# Side-chain changes in an antibody Fv modelled against a DUF2007 domain-containing protein

The target was a DUF2007 domain-containing protein from Bacillales.

Target sequence: MGCRCMWIKWVTIHESYGLPRIAQECRRYLEMKGIRVRLLSKQTKKAGHVYTLQVPLAQQEQAKVLLRDFKNTLK

Starting Fv, with heavy (HC) and light (LC) chains each numbered sequentially: VH: QVQLVQSGSELKKPGASVRISCKASGYIIEYFAMNWVRQAPGQGLEWMGWIYESWDVSTYAQAFTGRFVFSLDTSVNTAYLQINSLEAGDTAVYYCARDGYDRQIAFDYWGQGTLVTVSS VL: QSALTQPPSASGSPGQSVTISCTGTSSDVGGYDSVSWYQQHPGSAPKLIIYEVSKRPSGVPDRFSGSKSGNTASLTVSGLQAEDEADYYCSSPLDFIRAVFGGGTKLTVL

Folding the sequences together gives this model.
């Protein structure tokens, strides 16, 4: 039976509030490691933003490991 | 309308601990990195590090690893700096400062400062 | 880690211009367009006067201006007034999360 995947299913691996700078750097880090990344923003009730990092489902587990590694570089 | 109000001055003995509060109003403290800055008497500004709730991370400058602990209480919109095992060299004014710009680091609002004096 | 290099003092007469330098390396001042400047009067907290090299927050007079060339940023205070007498600090990122201050410059209005 052949592969029937016609499109990417995107899943969220992280949400952050406020400033996009860390989220943008995290996206950059993941992309350099070969992860496809979608960074979405949504305005909240209080004029702030939620930033959502999404990756293909097929890369979810690899991306979660790399996300933990990225957070360790902030320490 | 953003305002950071810090707790009052402290006189402590060597070996004690102190906890400085920084209450924010006019914004949600979780949404911005809160920085701490030290200024010893007659000296310049020294960046100590920051805490950012959205990333569940604290970053400390090298000189401030160990005895210095940043925390937040989001229910009262307040940041804290705890200094353990106080030494005479910890005598300084401590500021909280918000990193409030989207692209790059800049400290747009500052607390009024808290003087900690460590003396026997 | 190492403070950015500022002259320890600067002076000028009312109405004149004074420029304060802030020298770092290609890894901080030279590597980012995010140098900021802070004014601190005696007994008061620092106040942001310049961010992103040359931008002024609302309420900061346009006689404060900033620029950068290579590894050196500059703050220029024109039309010098007595109230400009203060300490001035530059700051630069070391990376996207860490920052460093300069050693500070005491500006005297003669």
């Amino acid at each position: 039976m052949g592969c029937r995947c016609m499109w990417i299913k995107w899943v969220t691996i992280h949400e952050s509030y406020g400033l996009p700078r860390i989220a943008q750097e995290c996206r950059r880090y993941l992309e350099m490691k070969g992860i496809r990344v979608r960074l979405l923003s949504k305005q909240t009730k209080k004029a702030g933003h939620v930033y959502t990092l999404q990756v293909p489902l097929a890369q979810q587990e690899q991306a979660k490991v790399l996300l933990r590694d990225f957070k360790n570089t902030l320490k | 309308q953003v305002q950071l109000v810090q707790s009052g001055s402290e006189l402590k003995k060597p070996g004690a601990s102190v906890r400085i509060s920084c209450k924010a109003s006019g914004y949600i403290i979780e949404y911005f990195a809160m920085n701490w800055v030290r200024q010893a008497p007659g000296q310049g500004l020294e960046w100590m590090g920051w805490i950012y709730e959205s990333w569940d991370v604290s970053t400390y400058a090298q000189a401030f690893t160990g005895r210095f602990v940043f925390s937040l209480d989001t229910s009262v919109n307040t940041a804290y700096l705890q200094i353990n095992s106080l030494e005479a060299g910890d005598t300084a004014v401590y500021y909280c400062a918000r990193d409030g710009y989207d692209r790059q680091i800049a400290f747009d609002y500052w607390g009024q400062g808290t003087l900690v004096t460590v003396s026997s | 880690q190492s403070a950015l290099t500022q002259p320890p003092s600067a002076s000028g007469s009312p109405g004149q211009s004074v420029t304060i330098s802030c020298t770092g390396t290609s890894s901080d001042v030279g590597g980012y367009d995010s140098v900021s400047w802070y004014q601190q009067h005696p007994g008061s907290a620092p106040k942001l006067i310049i961010y992103e090299v040359s931008k002024r927050p609302s309420g900061v007079p346009d006689r404060f201006s900033g620029s950068k060339s290579g590894n050196t940023a500059s703050l220029t205070v024109s039309g010098l007034q007595a109230e400009d007498e203060a300490d001035y600090y530059c700051s630069s990122p070391l990376d996207f999360i860490r920052a460093v201050f300069g050693g500070g410059t005491k500006l005297t209005v003669l």

All structures and binding outcomes were computed, and none came from experiment.

## HC p.Val57Tyr

HC p.Val57Tyr, in CDR-H2, ranked worse than the starting design, which remained the baseline. Valine had packed against target Leu74 and Lys75. The ring may have been too bulky there, although the model produced no reliable complex to show it.

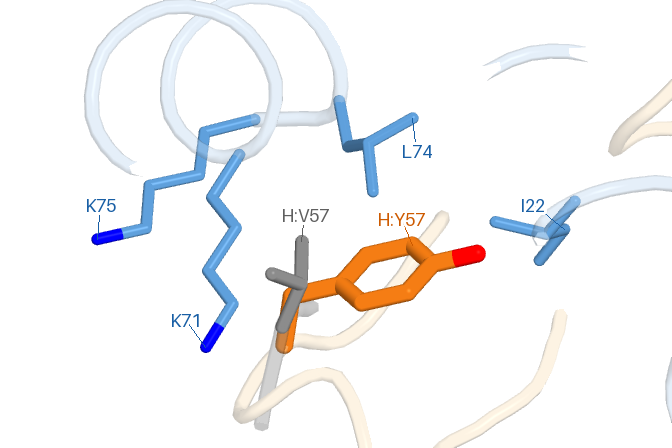
HC p.Val57Tyr near target Ile22, Lys71, Leu74 and Lys75, with the old side chain gray, the new one orange and target residues blue. Only one of the repeated predictions is pictured each time, with dashes for its possible hydrogen bonds; some don't hold up in repeat predictions, and the text doesn't count them.

## HC p.Val57Trp/p.Arg103Val

Predicted binding was weaker with HC p.Val57Trp/p.Arg103Val, and neither change was kept. Arg103, in CDR-H3, had lacked a steady target contact. The binding geometry was again uncertain, so crowding near target Leu74 remained only a plausible explanation.

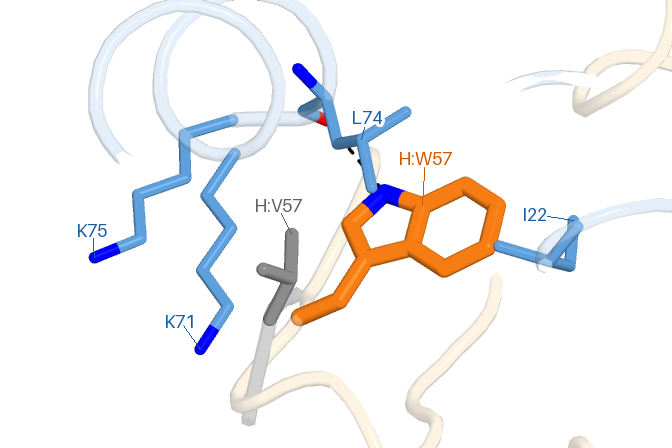
HC p.Val57Trp near target Ile22, Lys71, Leu74 and Lys75.

## HC p.Ser54Gln/p.Gln104Trp

HC p.Ser54Gln/p.Gln104Trp ranked better and became the baseline. Like serine, Gln54 packed against target Ser16 and hydrogen-bonded to the Tyr17 backbone. It also packed against Tyr17, and its own backbone bonded to target His14. Nearby, HC Asp56 gained a salt bridge to target Lys71. HC Trp104 only grazed target Arg21, as glutamine had. The contacts pointed to position 54, but neither change was tested alone.

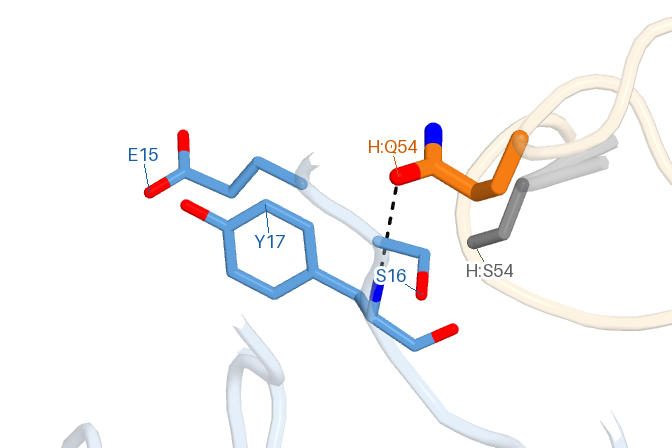
HC p.Ser54Gln beside target Glu15, Ser16 and Tyr17.

## HC p.Tyr52Asn / LC p.Phe96Gly

The candidate HC p.Tyr52Asn / LC p.Phe96Gly was far less likely to bind, by the model, and was discarded. HC Tyr52 had packed against target Leu19 and bonded to the Tyr17 and Leu19 backbones. LC Phe96, in CDR-L3, had covered target Ile22, Glu25, Phe70 and Leu74. No dependable complex emerged, perhaps because removing both rings sacrificed too much hydrophobic packing.

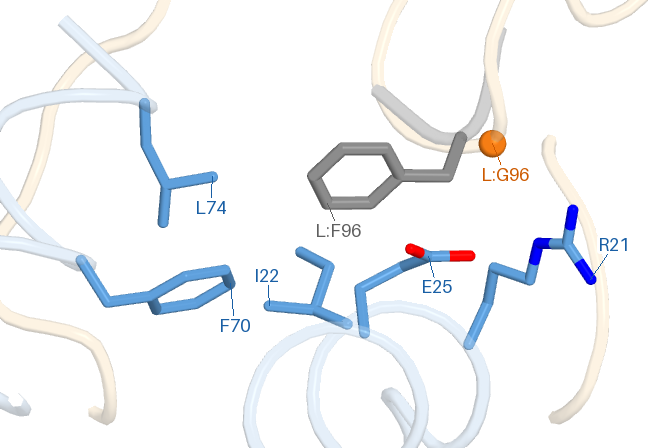
LC p.Phe96Gly facing target Arg21, Ile22, Glu25, Phe70 and Leu74.

## HC p.Thr59Trp/p.Tyr101Pro

Predicted affinity increased with HC p.Thr59Trp/p.Tyr101Pro, and both changes were carried forward. Trp59 replaced threonine's hydrogen bond to the target Leu74 backbone with packing against that leucine. HC Pro101 brushed target Gly18, Ala47 and Gly48, whereas tyrosine had held no stable contact. HC Trp55 also gained a hydrogen bond to target Ser16 and packing against Leu67 and Leu74. Added nonpolar contact or a stiffer CDR-H3 could have outweighed the contacts lost.

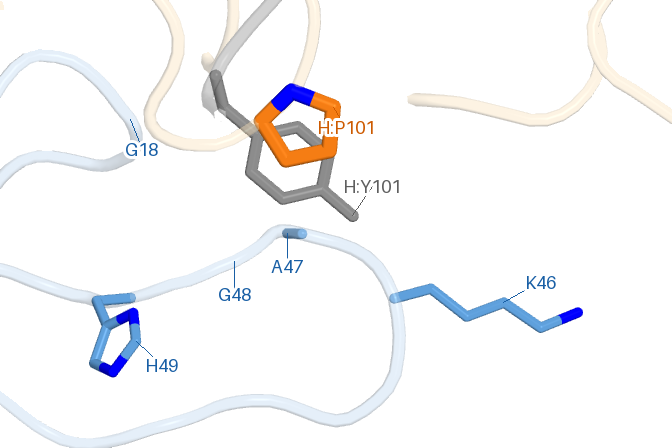
HC p.Tyr101Pro near target Gly18, Lys46, Ala47, Gly48 and His49.

## HC p.Tyr52His

HC p.Tyr52His was expected to be a stronger binder and became the baseline. Histidine kept the packing against target Leu19 but gave up the bond to the Tyr17 backbone. HC Trp55 lost packing against target Ser16 and Leu53 and reached Leu19, while HC Asp56 packed against target Lys71 and bonded through its backbone to Lys75. The smaller ring may have let CDR-H2 settle more favorably.

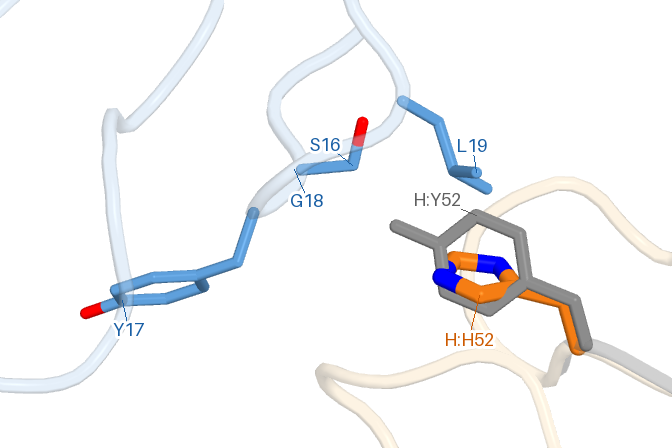
HC p.Tyr52His beside target Ser16, Tyr17, Gly18 and Leu19.

## HC p.Phe32Tyr/p.Ser58Ala

HC p.Phe32Tyr/p.Ser58Ala ranked far worse and was not retained. In CDR-H1, Tyr32 preserved packing against target Ala47 and added a hydrogen bond to the Lys46 backbone. HC Ala58 lost serine's main-chain bond with target Leu74, leaving only faint contact with Leu74 and Lys75. Since alanine has the same backbone groups, any effect on that bond was presumably indirect, through loop shape.

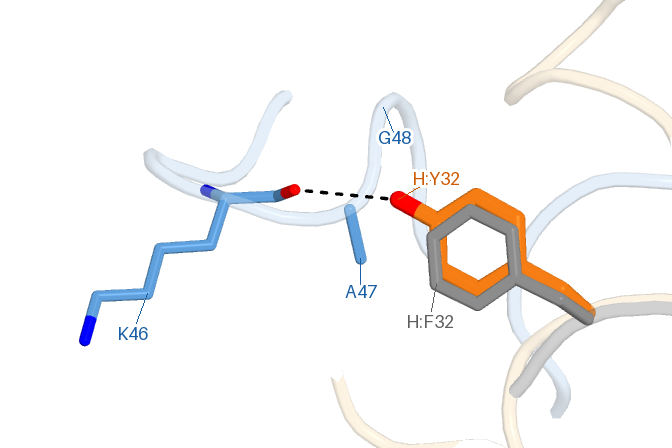
HC p.Phe32Tyr near target Lys46, Ala47 and Gly48.

## HC p.Tyr31Leu/p.Phe32Gly

Predicted binding was essentially unchanged by HC p.Tyr31Leu/p.Phe32Gly, so the baseline stood. Leu31 packed against target Tyr17 as tyrosine had, while Gly32 lost the contact with target Ala47. New contacts, including a main-chain bond between HC Asp102 and target Gly18, may have compensated. Neither ring appeared essential in this background.

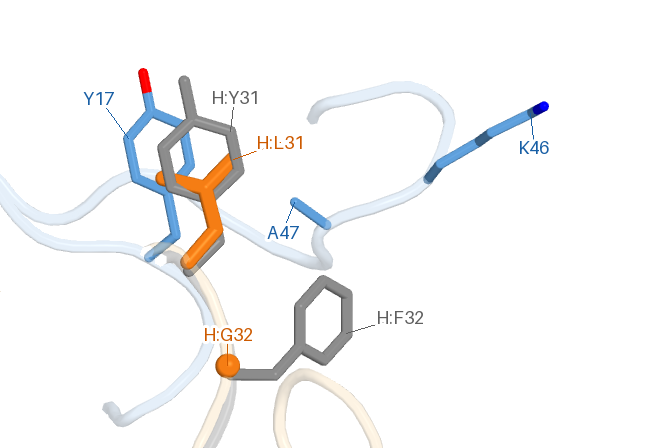
HC p.Tyr31Leu/p.Phe32Gly near target Tyr17, Lys46 and Ala47.

## HC p.His52Pro/p.Trp59Phe

Predicted affinity decreased sharply with HC p.His52Pro/p.Trp59Phe, which was rejected. Packing against target Leu19 and Leu74, respectively, faded to marginal contact. HC Trp55 also lost both leucines and its hydrogen bond to target Ser16. Proline may have distorted CDR-H2, or phenylalanine may have lacked tryptophan's reach.

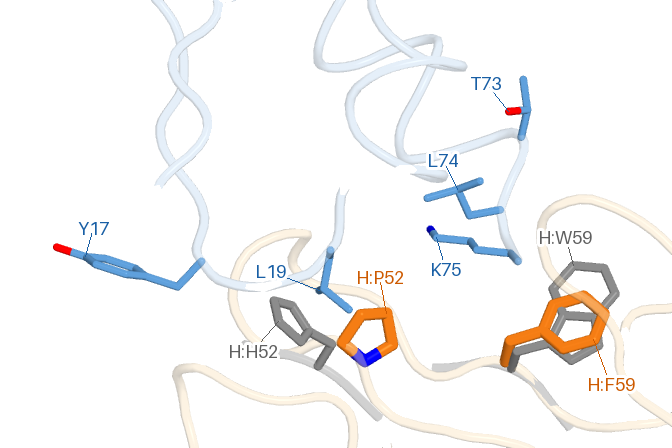
HC p.His52Pro/p.Trp59Phe near target Tyr17, Leu19, Thr73, Leu74 and Lys75.

## HC p.Asp56Gly/p.Trp104Pro

HC p.Asp56Gly/p.Trp104Pro was expected to be a much weaker binder and was dropped. Gly56 lost the salt bridge and packing with target Lys71, along with the backbone bond to Lys75. HC Trp104 had by then packed against target Arg21, whereas proline merely grazed Leu19. A carboxylate suits lysine and an aromatic face suits arginine, so either loss could have mattered.

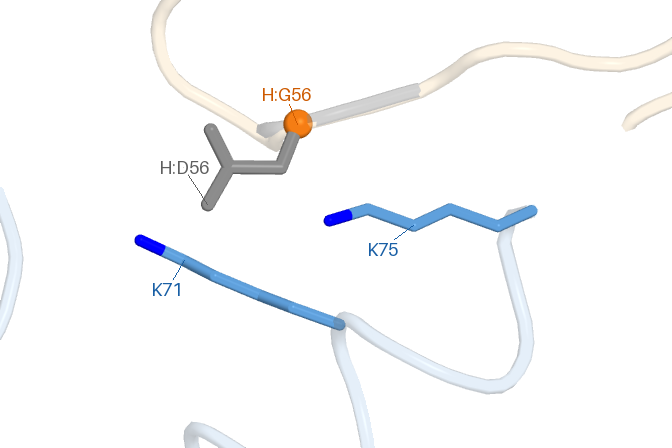
HC p.Asp56Gly beside target Lys71 and Lys75.

## HC p.Phe32Tyr/p.Glu53Lys

With HC p.Phe32Tyr/p.Glu53Lys, the model judged the Fv more likely to bind, and the pair entered the baseline. The ring at position 32 shifted from target Ala47 to Tyr17. HC Pro101 gained packing against target Tyr17 and Gly48 and a main-chain bond with Leu19. Neither residue at HC position 53 touched the target steadily, so direct contacts did not explain any effect of the charge reversal. Because Tyr32 was tolerated here, HC p.Ser58Ala became the likelier cause of the earlier decline.

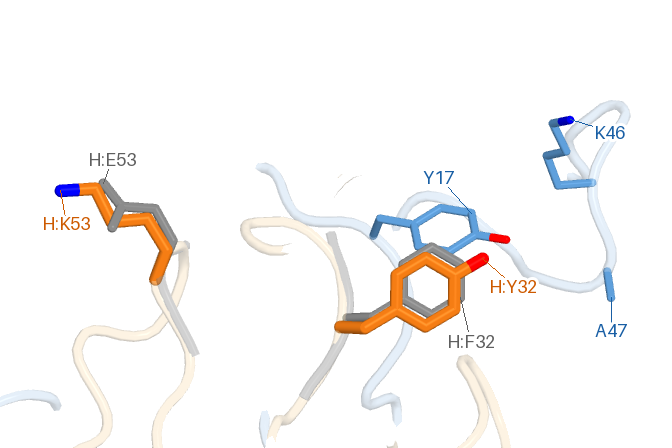
HC p.Phe32Tyr/p.Glu53Lys with target Tyr17, Lys46 and Ala47.

## HC p.Tyr32Thr

HC p.Tyr32Thr ranked worse, and tyrosine stayed. Threonine lost the packing against target Tyr17, HC Asp56 moved its salt bridge from target Lys71 to Lys75, and HC Ser58 lost its bond with target Leu74. Glycine had been tolerated at position 32 alongside HC Leu31, so the ring's value probably depended on its surroundings.

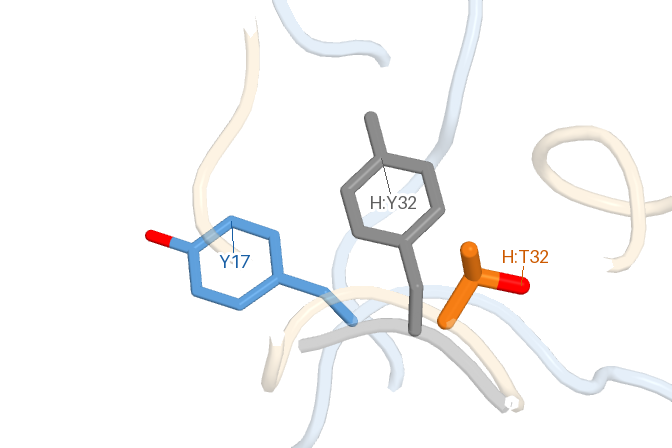
HC p.Tyr32Thr beside target Tyr17.

## HC p.Trp104Asp / LC p.Ile97Val

Predicted binding was far weaker for HC p.Trp104Asp / LC p.Ile97Val, and the baseline was kept. HC Asp104 formed a salt bridge with target Arg21 and packed along Leu19, Pro20 and Arg21, but the shorter LC Val97 nearly lost contact with target Leu74. HC Asp56 lost its bridge to target Lys71, and HC Trp55 its packing against Leu19. The new ion pair apparently could not offset these losses.

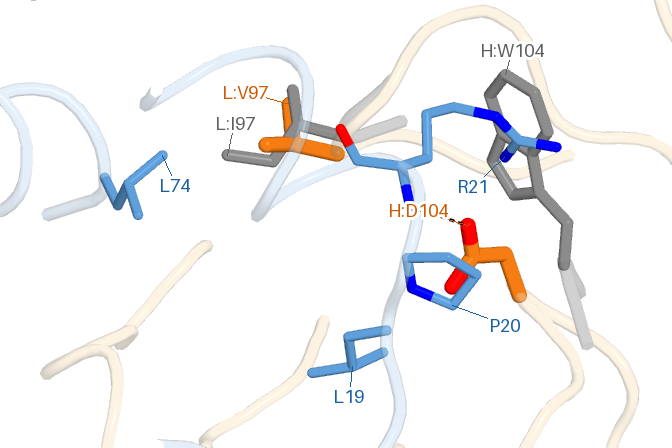
HC p.Trp104Asp / LC p.Ile97Val near target Leu19, Pro20, Arg21 and Leu74.

## HC p.Ser58Asn / LC p.Ile97Pro

The candidate HC p.Ser58Asn / LC p.Ile97Pro ranked worse and was set aside. Both positions kept their contacts with target Leu74, which therefore did not explain the result. The cost may have arisen elsewhere, as HC Trp50 lost packing against target Leu19 and Ile22, and HC Trp55 against Leu19.

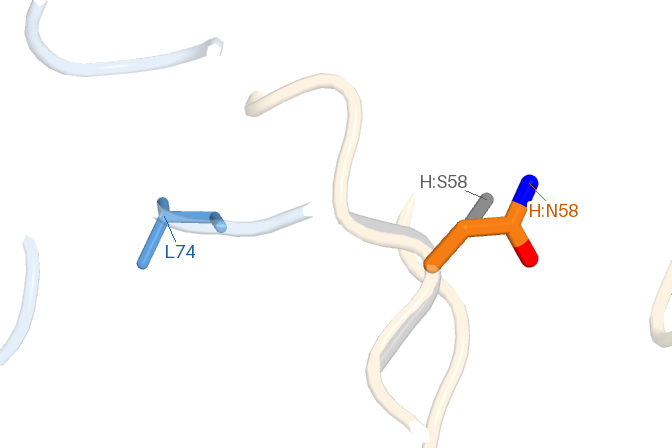
HC p.Ser58Asn beside target Leu74.

## HC p.Asp99Tyr/p.Arg103Gln

HC p.Asp99Tyr/p.Arg103Gln decreased predicted affinity and was not adopted. Tyr99 packed against target Leu19, whereas aspartate had only skimmed Arg21. HC Gln103 lacked the backbone bond to target Arg21 that arginine made in this baseline. HC Tyr32 and Pro101 both left target Tyr17, and Pro101 lost its bond with Leu19, suggesting that CDR-H3 had been displaced.

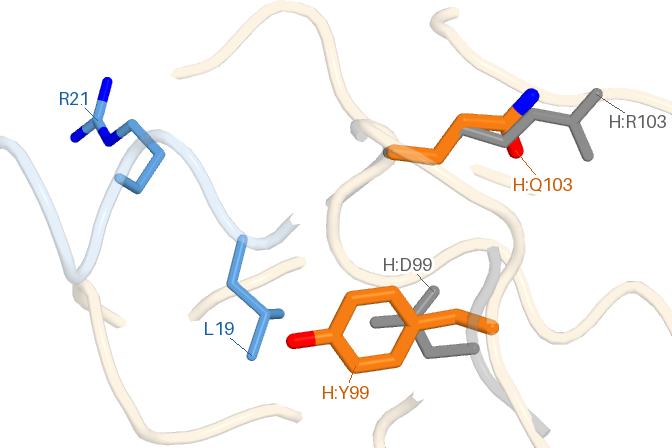
HC p.Asp99Tyr/p.Arg103Gln near target Leu19 and Arg21.

## The final design

The best design carried HC p.Phe32Tyr/p.Tyr52His/p.Glu53Lys/p.Ser54Gln/p.Thr59Trp/p.Tyr101Pro/p.Gln104Trp with an unchanged LC. It ranked far better than the start, and its interface was predicted with confidence.

Final sequence: VH: QVQLVQSGSELKKPGASVRISCKASGYIIEYYAMNWVRQAPGQGLEWMGWIHKQWDVSWYAQAFTGRFVFSLDTSVNTAYLQINSLEAGDTAVYYCARDGPDRWIAFDYWGQGTLVTVSS VL: QSALTQPPSASGSPGQSVTISCTGTSSDVGGYDSVSWYQQHPGSAPKLIIYEVSKRPSGVPDRFSGSKSGNTASLTVSGLQAEDEADYYCSSPLDFIRAVFGGGTKLTVL

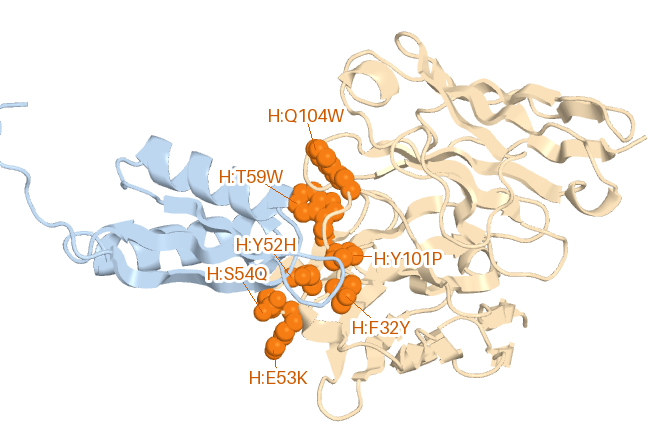
The whole final complex, with the target pale blue, the binder pale orange and side chains that differ from the start as orange spheres.

## What the predictions favored

The predictions favored broad hydrophobic coverage of target Leu19, Ile22 and Leu74. HC Trp55, never itself varied, lay against target Leu19, Ile22, Ala23, Cys26, Leu53 and Phe70. HC Trp50 and the compact His52 ring also covered Leu19, while HC Val57, HC Trp59, LC Phe96 and LC Ile97 surrounded Leu74.

Around this core, the favored design placed polar HC Gln54 along target Ser16 and Tyr17, acidic HC Asp56 at Lys71, and aromatic HC Trp104 against Arg21. HC Ser58 and Pro101 made main-chain bonds with target Leu74 and Leu19, respectively. HC Tyr31 and Tyr32 packed against target Tyr17, and HC Asp102 hydrogen-bonded to target His49 and Tyr51.

The predictions disfavored large aromatics at HC position 57 and, in the final background, threonine at HC position 32. Candidates that shortened LC Phe96 or Ile97, removed the HC ring at 52 or carboxylate at 56, or replaced HC Ser58 also ranked worse, although each carried a second change that may have contributed.